Side-chain changes in a nanobody against a Desulfarculaceae response regulatory domain

Target, a response regulatory domain-containing protein from Desulfarculaceae: MTQPLILLVEDDEDIAALYGDVLTGEGMELVLCRSREQARNWLHRTQRRPDLVVLDVRLPDGNGLDLCCELGNMGLGQPHQPVLILSAHGDPRMPILCKQAGASEFMDKMEGLDKLLHNVHKLLP

Starting nanobody: QVQLVESGGGLVQAGDSLRLSCAASGRDSPINTMAWFRQAPGKEREFVAAINLIRGSTYYADSVRGRFTISKDNAKNTVNLRMNSLKSEDTAIYYCAASEIFSGPKASNEASINYWGQGTQVTVSS

A model of the two together, with the target as the first chain:
Amino acid sequence: MTQPLILLVEDDEDIAALYGDVLTGEGMELVLCRSREQARNWLHRTQRRPDLVVLDVRLPDGNGLDLCCELGNMGLGQPHQPVLILSAHGDPRMPILCKQAGASEFMDKMEGLDKLLHNVHKLLP
Amino acid sequence: QVQLVESGGGLVQAGDSLRLSCAASGRDSPINTMAWFRQAPGKEREFVAAINLIRGSTYYADSVRGRFTISKDNAKNTVNLRMNSLKSEDTAIYYCAASEIFSGPKASNEASINYWGQGTQVTVSS
Repeated sequence: MTQPLILLVEDDEDIAALYGDVLTGEGMELVLCRSREQARNWLHRTQRRPDLVVLDVRLPDGNGLDLCCELGNMGLGQPHQPVLILSAHGDPRMPILCKQAGASEFMDKMEGLDKLLHNVHKLLP
Repeated sequence: QVQLVESGGGLVQAGDSLRLSCAASGRDSPINTMAWFRQAPGKEREFVAAINLIRGSTYYADSVRGRFTISKDNAKNTVNLRMNSLKSEDTAIYYCAASEIFSGPKASNEASINYWGQGTQVTVSS
């Protein structure tokens, strides 16, 4: 049985290291990308699609929701790509924007690691 | 495309120290772990050491633990292998390796390596 593969797209090294430790501690494989472009390039090259994409809205080269939309448009006869959106602080528009982008779920990064694990386990098969 | 360039190899005497460096280029790929492997004449390539580039955690083969130190320089995007108390059995071609996988222990498995350098020769004479 292969471990679940998570693509984490997050430019903050402290958050990336923290989330990376927690997710790998749960027995998951992880690829960390630090920008939309890096994630986009990896997704084009990879032979194994991630079981879940965890994607920060704020990235150094723009809005992560654009990548989320692109994932929904990839439609290669595959099941819909689960995407968990990470946001900073309570933007009241975030629920609507995430749904419009085709995200599976969203969470505020301030909600902590228990919420992260809850959402990840909920979205993994 | 990721390119890995090793440097620092050479001929030394047993008991000496040597430092290898690996420069990585290719900013579009997610390199999360870097490692060193080595291949002695007539033998299969074997794992030496690895470092997670985000956490800084390090991993070593038993044969080099306590003698070799792997480290990173994020500003220069390089990884170094300091080799102390060298033995004749350390003679090999040393390869820099890079993996997209975040977990450092998996980098000890060649199947997890995505990119390889061309190698640099280390020869330890008695």

The site is a target strand, Glu29 to Cys33, and two helices, one bearing Ala17 and Asp21, the other Gln38, Trp42 and Arg45. Numbering is sequential along each chain, not by an antibody scheme. All structures and binding outcomes here are computed, and none is measured. Each candidate is built on and compared with the template, the leading design at that point.

1. p.Ser29Glu + p.Asn32Arg + p.Ile54Leu gives a large predicted loss. In the template, binder Ser29 makes a backbone hydrogen bond to target Gln38, Asn32 bonds to the backbone of target Leu32, and Ile54 lies against target Ala17 and Leu32. The candidate cannot be placed reliably, so its contacts offer no explanation.

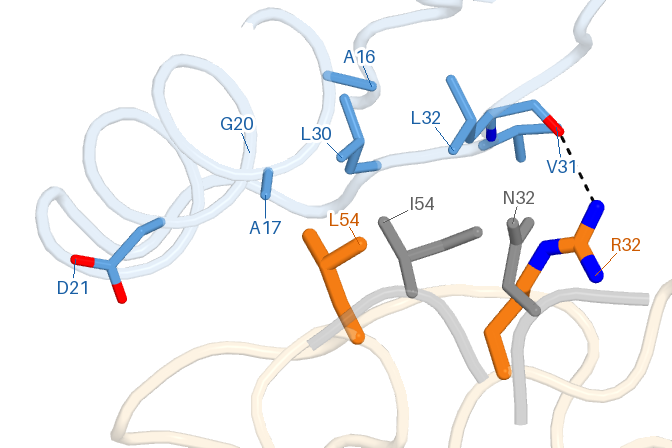
p.Ile54Leu and p.Asn32Arg near target Ala17 and Leu32, with old side chains gray, new ones orange and target residues blue. Dashes in these pictures mark polar contacts in a single prediction; some don't hold up in repeat predictions, and the text doesn't count them.

2. With p.Asp28Glu + p.Pro30Phe + p.Tyr115Lys, predicted binding is much weaker. Binder Asp28 and Tyr115 only graze the target, whereas Pro30 nestles against target Val31, Cys33, Gln38 and Trp42. Phenylalanine may not fit that space, but the pose is uncertain and no change is isolated.

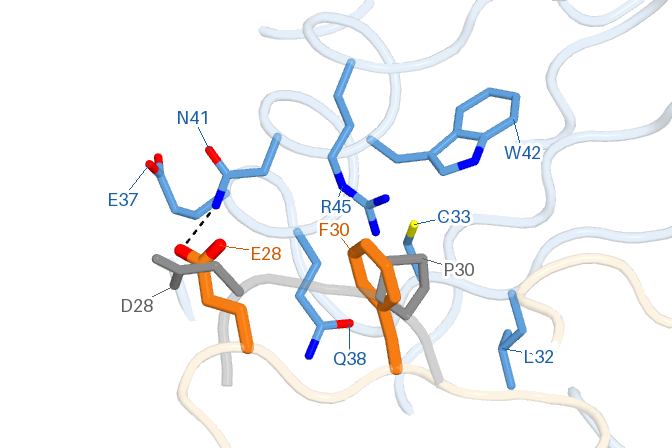
p.Pro30Phe and p.Asp28Glu beside target Cys33, Gln38, Asn41 and Trp42.

3. p.Arg55Tyr is computed to be strongly unfavorable. In CDR2, binder Arg55 touches target Ala17 and forms a salt bridge with Asp21. Tyrosine still touches both, but trades the bridge for a hydrogen bond to that aspartate's backbone. Binder Asn32 also loses its bond to the target strand, suggesting that the rigid ring disturbs the fit beyond its own position.

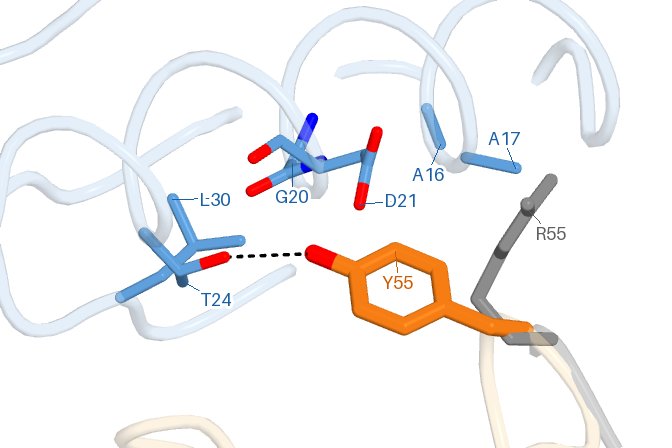
p.Arg55Tyr with target Ala17, Gly20 and Asp21.

4. p.Asp28Phe + p.Ser29Arg + p.Pro30Tyr is expected to hurt badly. Consecutive CDR1 residues facing the target's Gln38 helix all become bulkier, and proline's restraint on the loop is removed. Crowding or a changed loop shape is plausible, although no dependable pose emerges to show either.

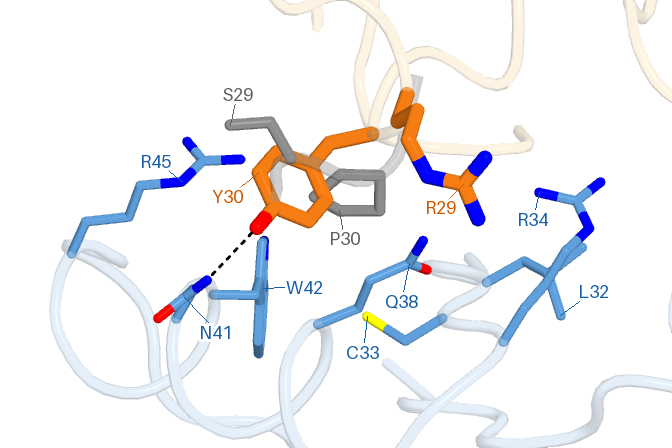
p.Pro30Tyr and p.Ser29Arg near target Gln38, Trp42 and Arg45.

5. p.Ile54Leu + p.Glu100Val + p.Ser112Asn brings a predicted gain. Binder residue 54 shifts from target Ala17 and Leu32 to Glu13, Ala16 and Ala17, where the small alanines offer a nonpolar surface. In CDR3, Glu100 gives up its hydrogen bond to target Trp42 and salt bridge with Arg45, and valine rests on target Val31 instead. Residue 112 makes no lasting contact in either form. Binder Phe102 also reaches target Leu32, and a backbone bond from binder Ser29 to target Gln38 gives way to one from Asp28 to target Asn41. Better nonpolar fit may explain the result, though credit cannot be divided. This becomes the template.

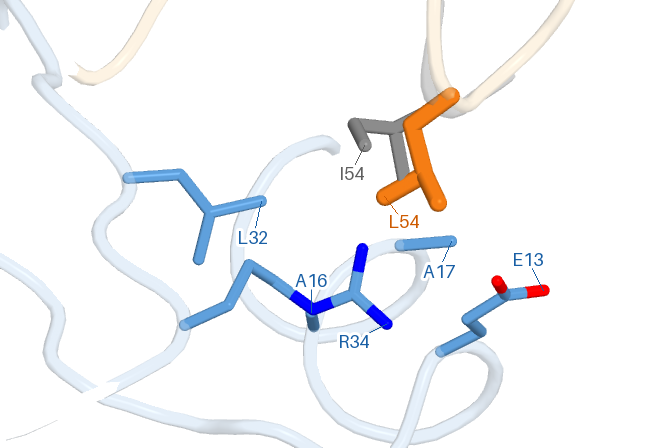
p.Ile54Leu against target Glu13, Ala16 and Ala17.

6. For p.Pro30Arg + p.Leu54Met + p.Val100His, the predicted loss is large. Binder Pro30 and Val100 both touch target Val31, while Leu54 covers target Ala16 and Ala17. Larger polar side chains may suit the Val31 patch poorly, but the candidate has no trustworthy placement.

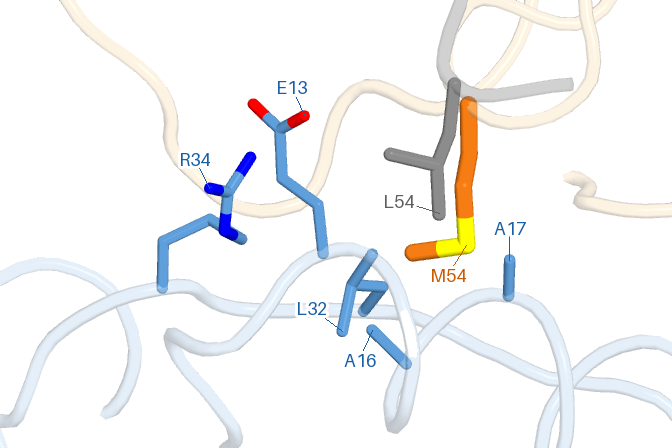
p.Leu54Met, laid onto the template's pose, with target Glu13, Ala16 and Ala17.

7. Predicted binding falls sharply with p.Asp28Leu + p.Leu54Ile + p.Ser103Arg. Binder Asp28 has a backbone bond to target Asn41 and a salt bridge with Arg45, and leucine cannot form the latter. Residue 54 reverts to isoleucine, and Ser103, which brushes target Thr24, becomes long and charged. The pose is too uncertain to assign a cause.

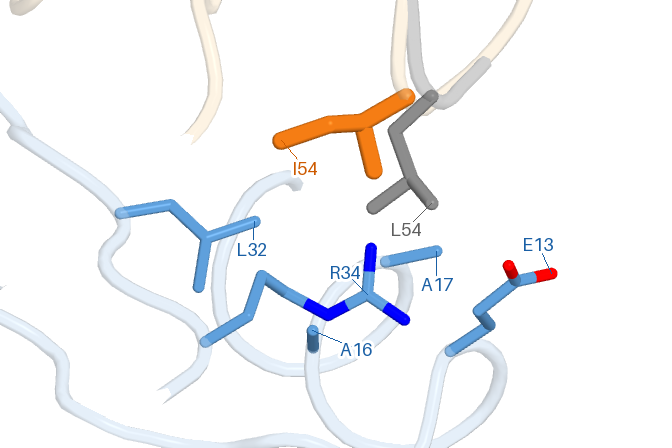
p.Leu54Ile, laid onto the template's pose, with target Ala16, Ala17 and Leu32.

8. p.Ser29Phe is expected to help. Serine at this CDR1 position only skims target Gln38 and Arg45, whereas phenylalanine lies against Asn41, Trp42 and Arg45. The ring probably covers helix surface that serine leaves exposed, with tryptophan and arginine both good partners for an aromatic group. The change, made alone, enters the template.

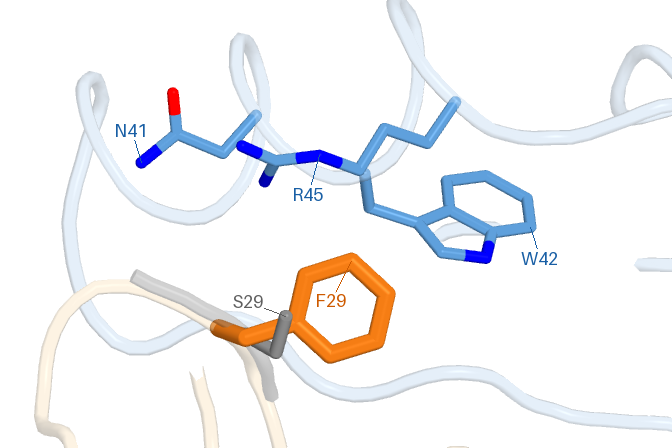
p.Ser29Phe beside target Asn41, Trp42 and Arg45.

9. Predicted binding is weaker with p.Leu54Met. Methionine keeps leucine's contacts with target Glu13, Ala16 and Ala17 and extends to Leu32 and Arg34, while binder Arg27 gains a backbone bond to target Gln38. These added contacts do not explain a loss. Possibly the flexible chain costs more to hold in place than leucine does.

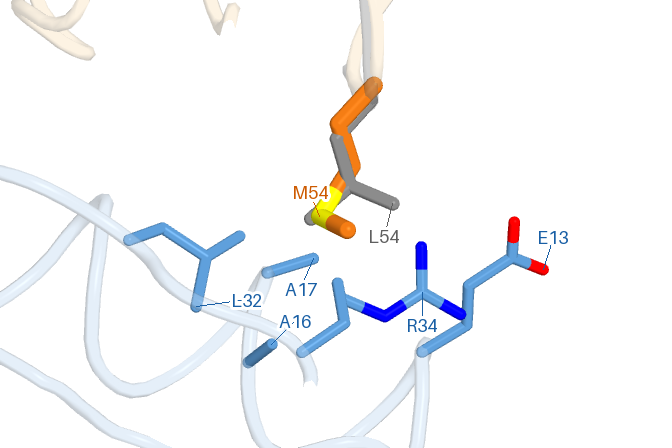
p.Leu54Met among target Glu13, Ala16, Ala17, Leu32 and Arg34.

10. p.Phe29Leu + p.Pro30Thr + p.Phe102Leu produces a large predicted loss. The CDR1 changes remove rings that meet target Trp42. Binder Phe102 lies over target Gly20, Leu30 and Leu32, and hydrogen bonds backbone to backbone with target Leu30. Glycine leaves room for a flat ring, which leucine may fill less well, but no reliable pose is available to check this.

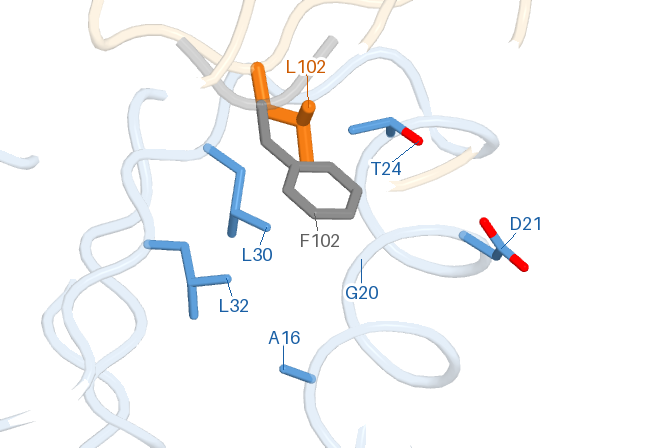
p.Phe102Leu near target Gly20, Leu30 and Leu32.

11. p.Arg55Leu + p.Pro105Ser + p.Lys106Asn is computed to be favorable. Binder Leu55 keeps contact with target Ala17 without the Asp21 salt bridge, so that bridge is dispensable here. Residue 105 has no persistent contact before or after. Binder Lys106 hydrogen bonds to target Gln3, and asparagine bonds to both Gln3 and Glu29. Target Glu29 also gains contact with binder Ile101 and hydrogen bonds from the backbone and side chain of Ser103. Removing proline may let CDR3 settle around this glutamate, though no change is tested alone. All are carried into the template.

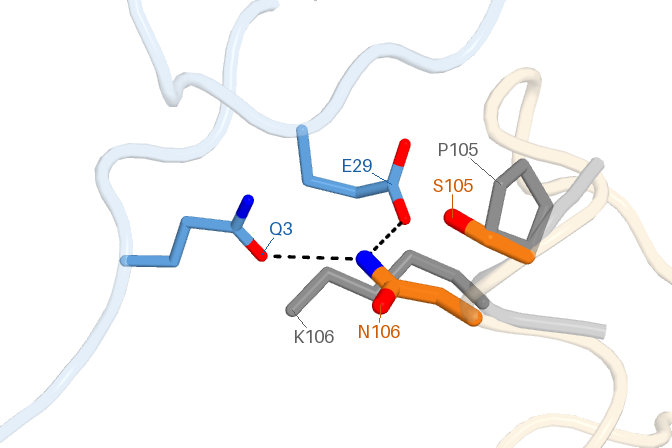
p.Lys106Asn and p.Pro105Ser with target Gln3 and Glu29.

12. p.Asn32Val + p.Asn106Thr + p.Tyr115Glu makes predicted binding far weaker. Valine lacks the amide that links binder Asn32 to the backbone of target Leu32, and hardly reaches that residue. Thr106 holds target Glu29 but releases Gln3, and Glu115 loses tyrosine's hydrogen bond to target Arg45 despite its complementary charge. Binder Phe29, Phe102 and Ser103 also shed contacts, suggesting that these polar links help seat the loops.

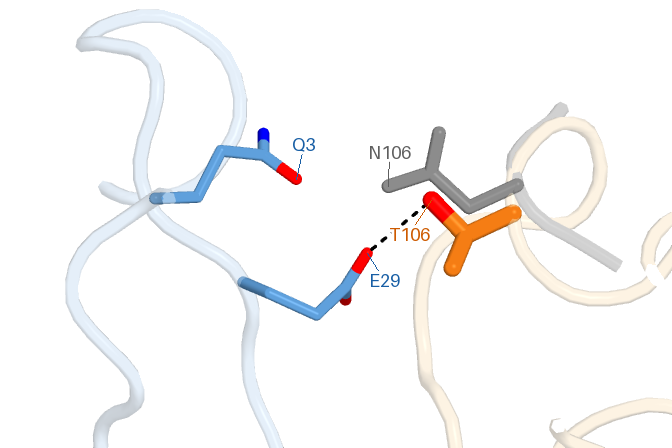
p.Asn106Thr next to target Gln3 and Glu29.

13. p.Phe29Val + p.Leu54Ile + p.Phe102Val is expected to hurt considerably. Binder Val29 misses target Trp42, and Ile54 exchanges target Glu13 and Ala16 for Leu32. Val102 keeps its backbone bond and contact with target Leu30 but leaves Gly20 and Leu32 uncovered. Binder Pro30 slips off target Trp42, and Ile101 and Ser103 lose contacts with target Glu29. New contacts, including a salt bridge from binder Asp28 to target Arg45, apparently cannot offset the smaller side chains.

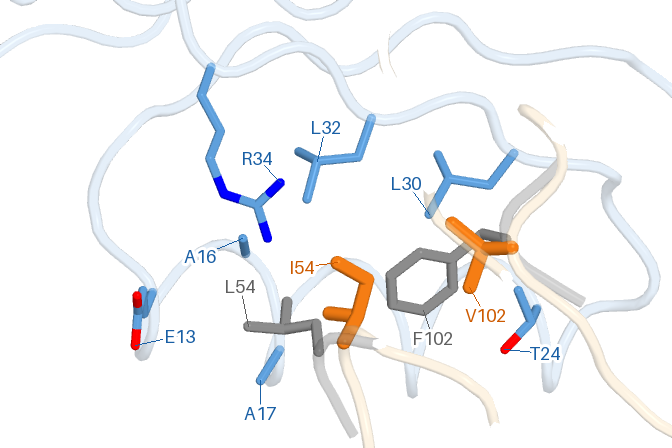
p.Phe102Val and p.Leu54Ile with target Ala16, Ala17, Leu30 and Leu32.

14. The computed effect of p.Pro30Trp + p.Asn32Ile + p.Ile101Arg is very unfavorable. Tryptophan is far larger than the binder proline tucked against target Cys33, Gln38 and Trp42, and isoleucine cannot make the side-chain hydrogen bond of binder Asn32. Arg101 could in principle pair with target Glu29, but the pose is unresolved and individual effects remain unknown.

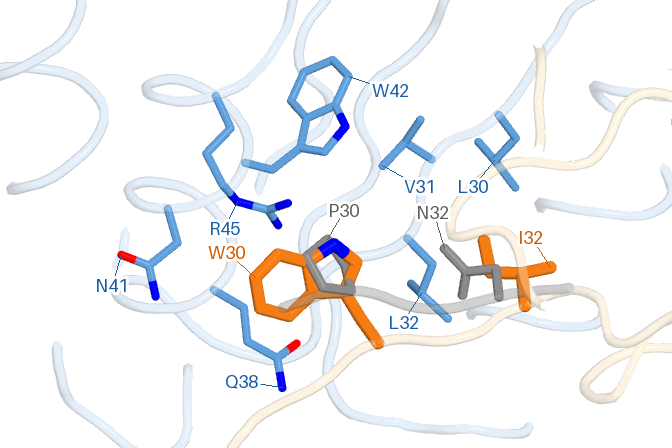
p.Pro30Trp and p.Asn32Ile near target Leu32, Gln38 and Trp42.

15. p.Phe29Val + p.Ile101Val + p.Ser103Lys leads to a large predicted loss. Binder Val29 retains only target Arg45, and Val101 leaves target Glu29 to brush Leu30. Lys103 rests against target Thr24 instead of pairing with Glu29, so serine's hydrogen bonds disappear. Binder Asn106 loses its bond to target Glu29 and Tyr115 its bond to target Arg45, though binder Asp28 gains a salt bridge with that arginine. Both CDR1 and CDR3 appear to lose their grip.

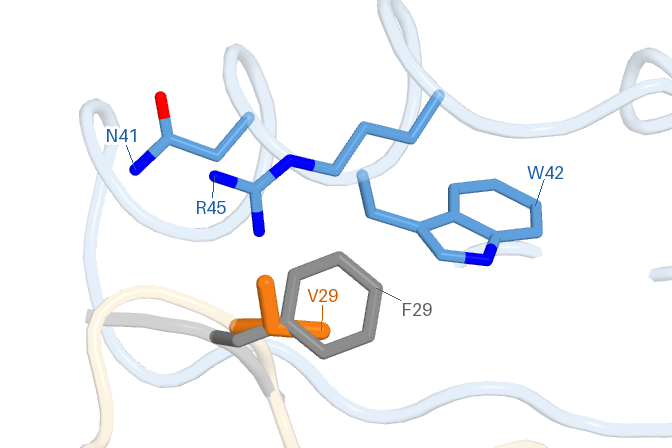
p.Phe29Val with target Asn41, Trp42 and Arg45.

The best design is candidate 11, carrying p.Ser29Phe + p.Ile54Leu + p.Arg55Leu + p.Glu100Val + p.Pro105Ser + p.Lys106Asn + p.Ser112Asn. Its predicted binding is far stronger than the starting nanobody's, and its interface is modelled with confidence.

Final nanobody: QVQLVESGGGLVQAGDSLRLSCAASGRDFPINTMAWFRQAPGKEREFVAAINLLLGSTYYADSVRGRFTISKDNAKNTVNLRMNSLKSEDTAIYYCAASVIFSGSNASNEANINYWGQGTQVTVSS

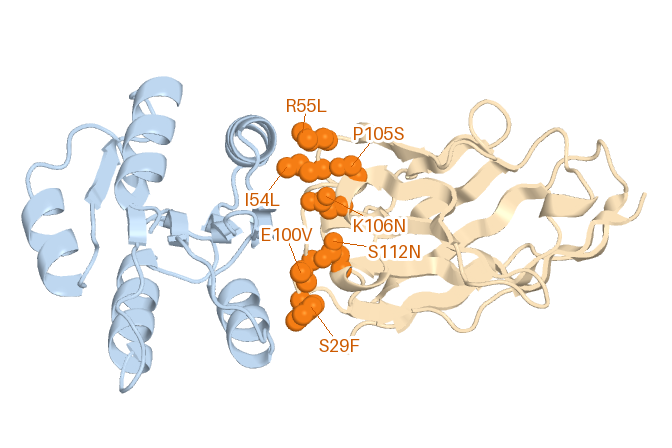
The whole final complex, with the target pale blue, the binder pale orange and side chains that differ from the start as orange spheres.

The predictions favor nonpolar coverage of this target's helices, combined with hydrogen bonds along its strand. They favor an aromatic ring at binder position 29 against target Asn41, Trp42 and Arg45, with compact Pro30 beside it. Leucine at 54 suits target Ala16 and Ala17, with Leu55 alongside, while Val100 meets target Val31 and Trp42 and Phe102 spans target Gly20, Leu30 and Leu32. The favored polar links run from binder Asn32 and the Phe102 backbone to the strand's backbone, from Ser103 and Asn106 to target Glu29, and from Tyr115 to target Arg45.

Single changes argue for Phe29 and against Met54 and Tyr55. Combined changes argue, less directly, against enlarging Pro30, shrinking Phe29 or Phe102, and replacing the small hydrogen-bonding residues along the strand. In these models, an extra salt bridge or a wider footprint does not by itself make a better design.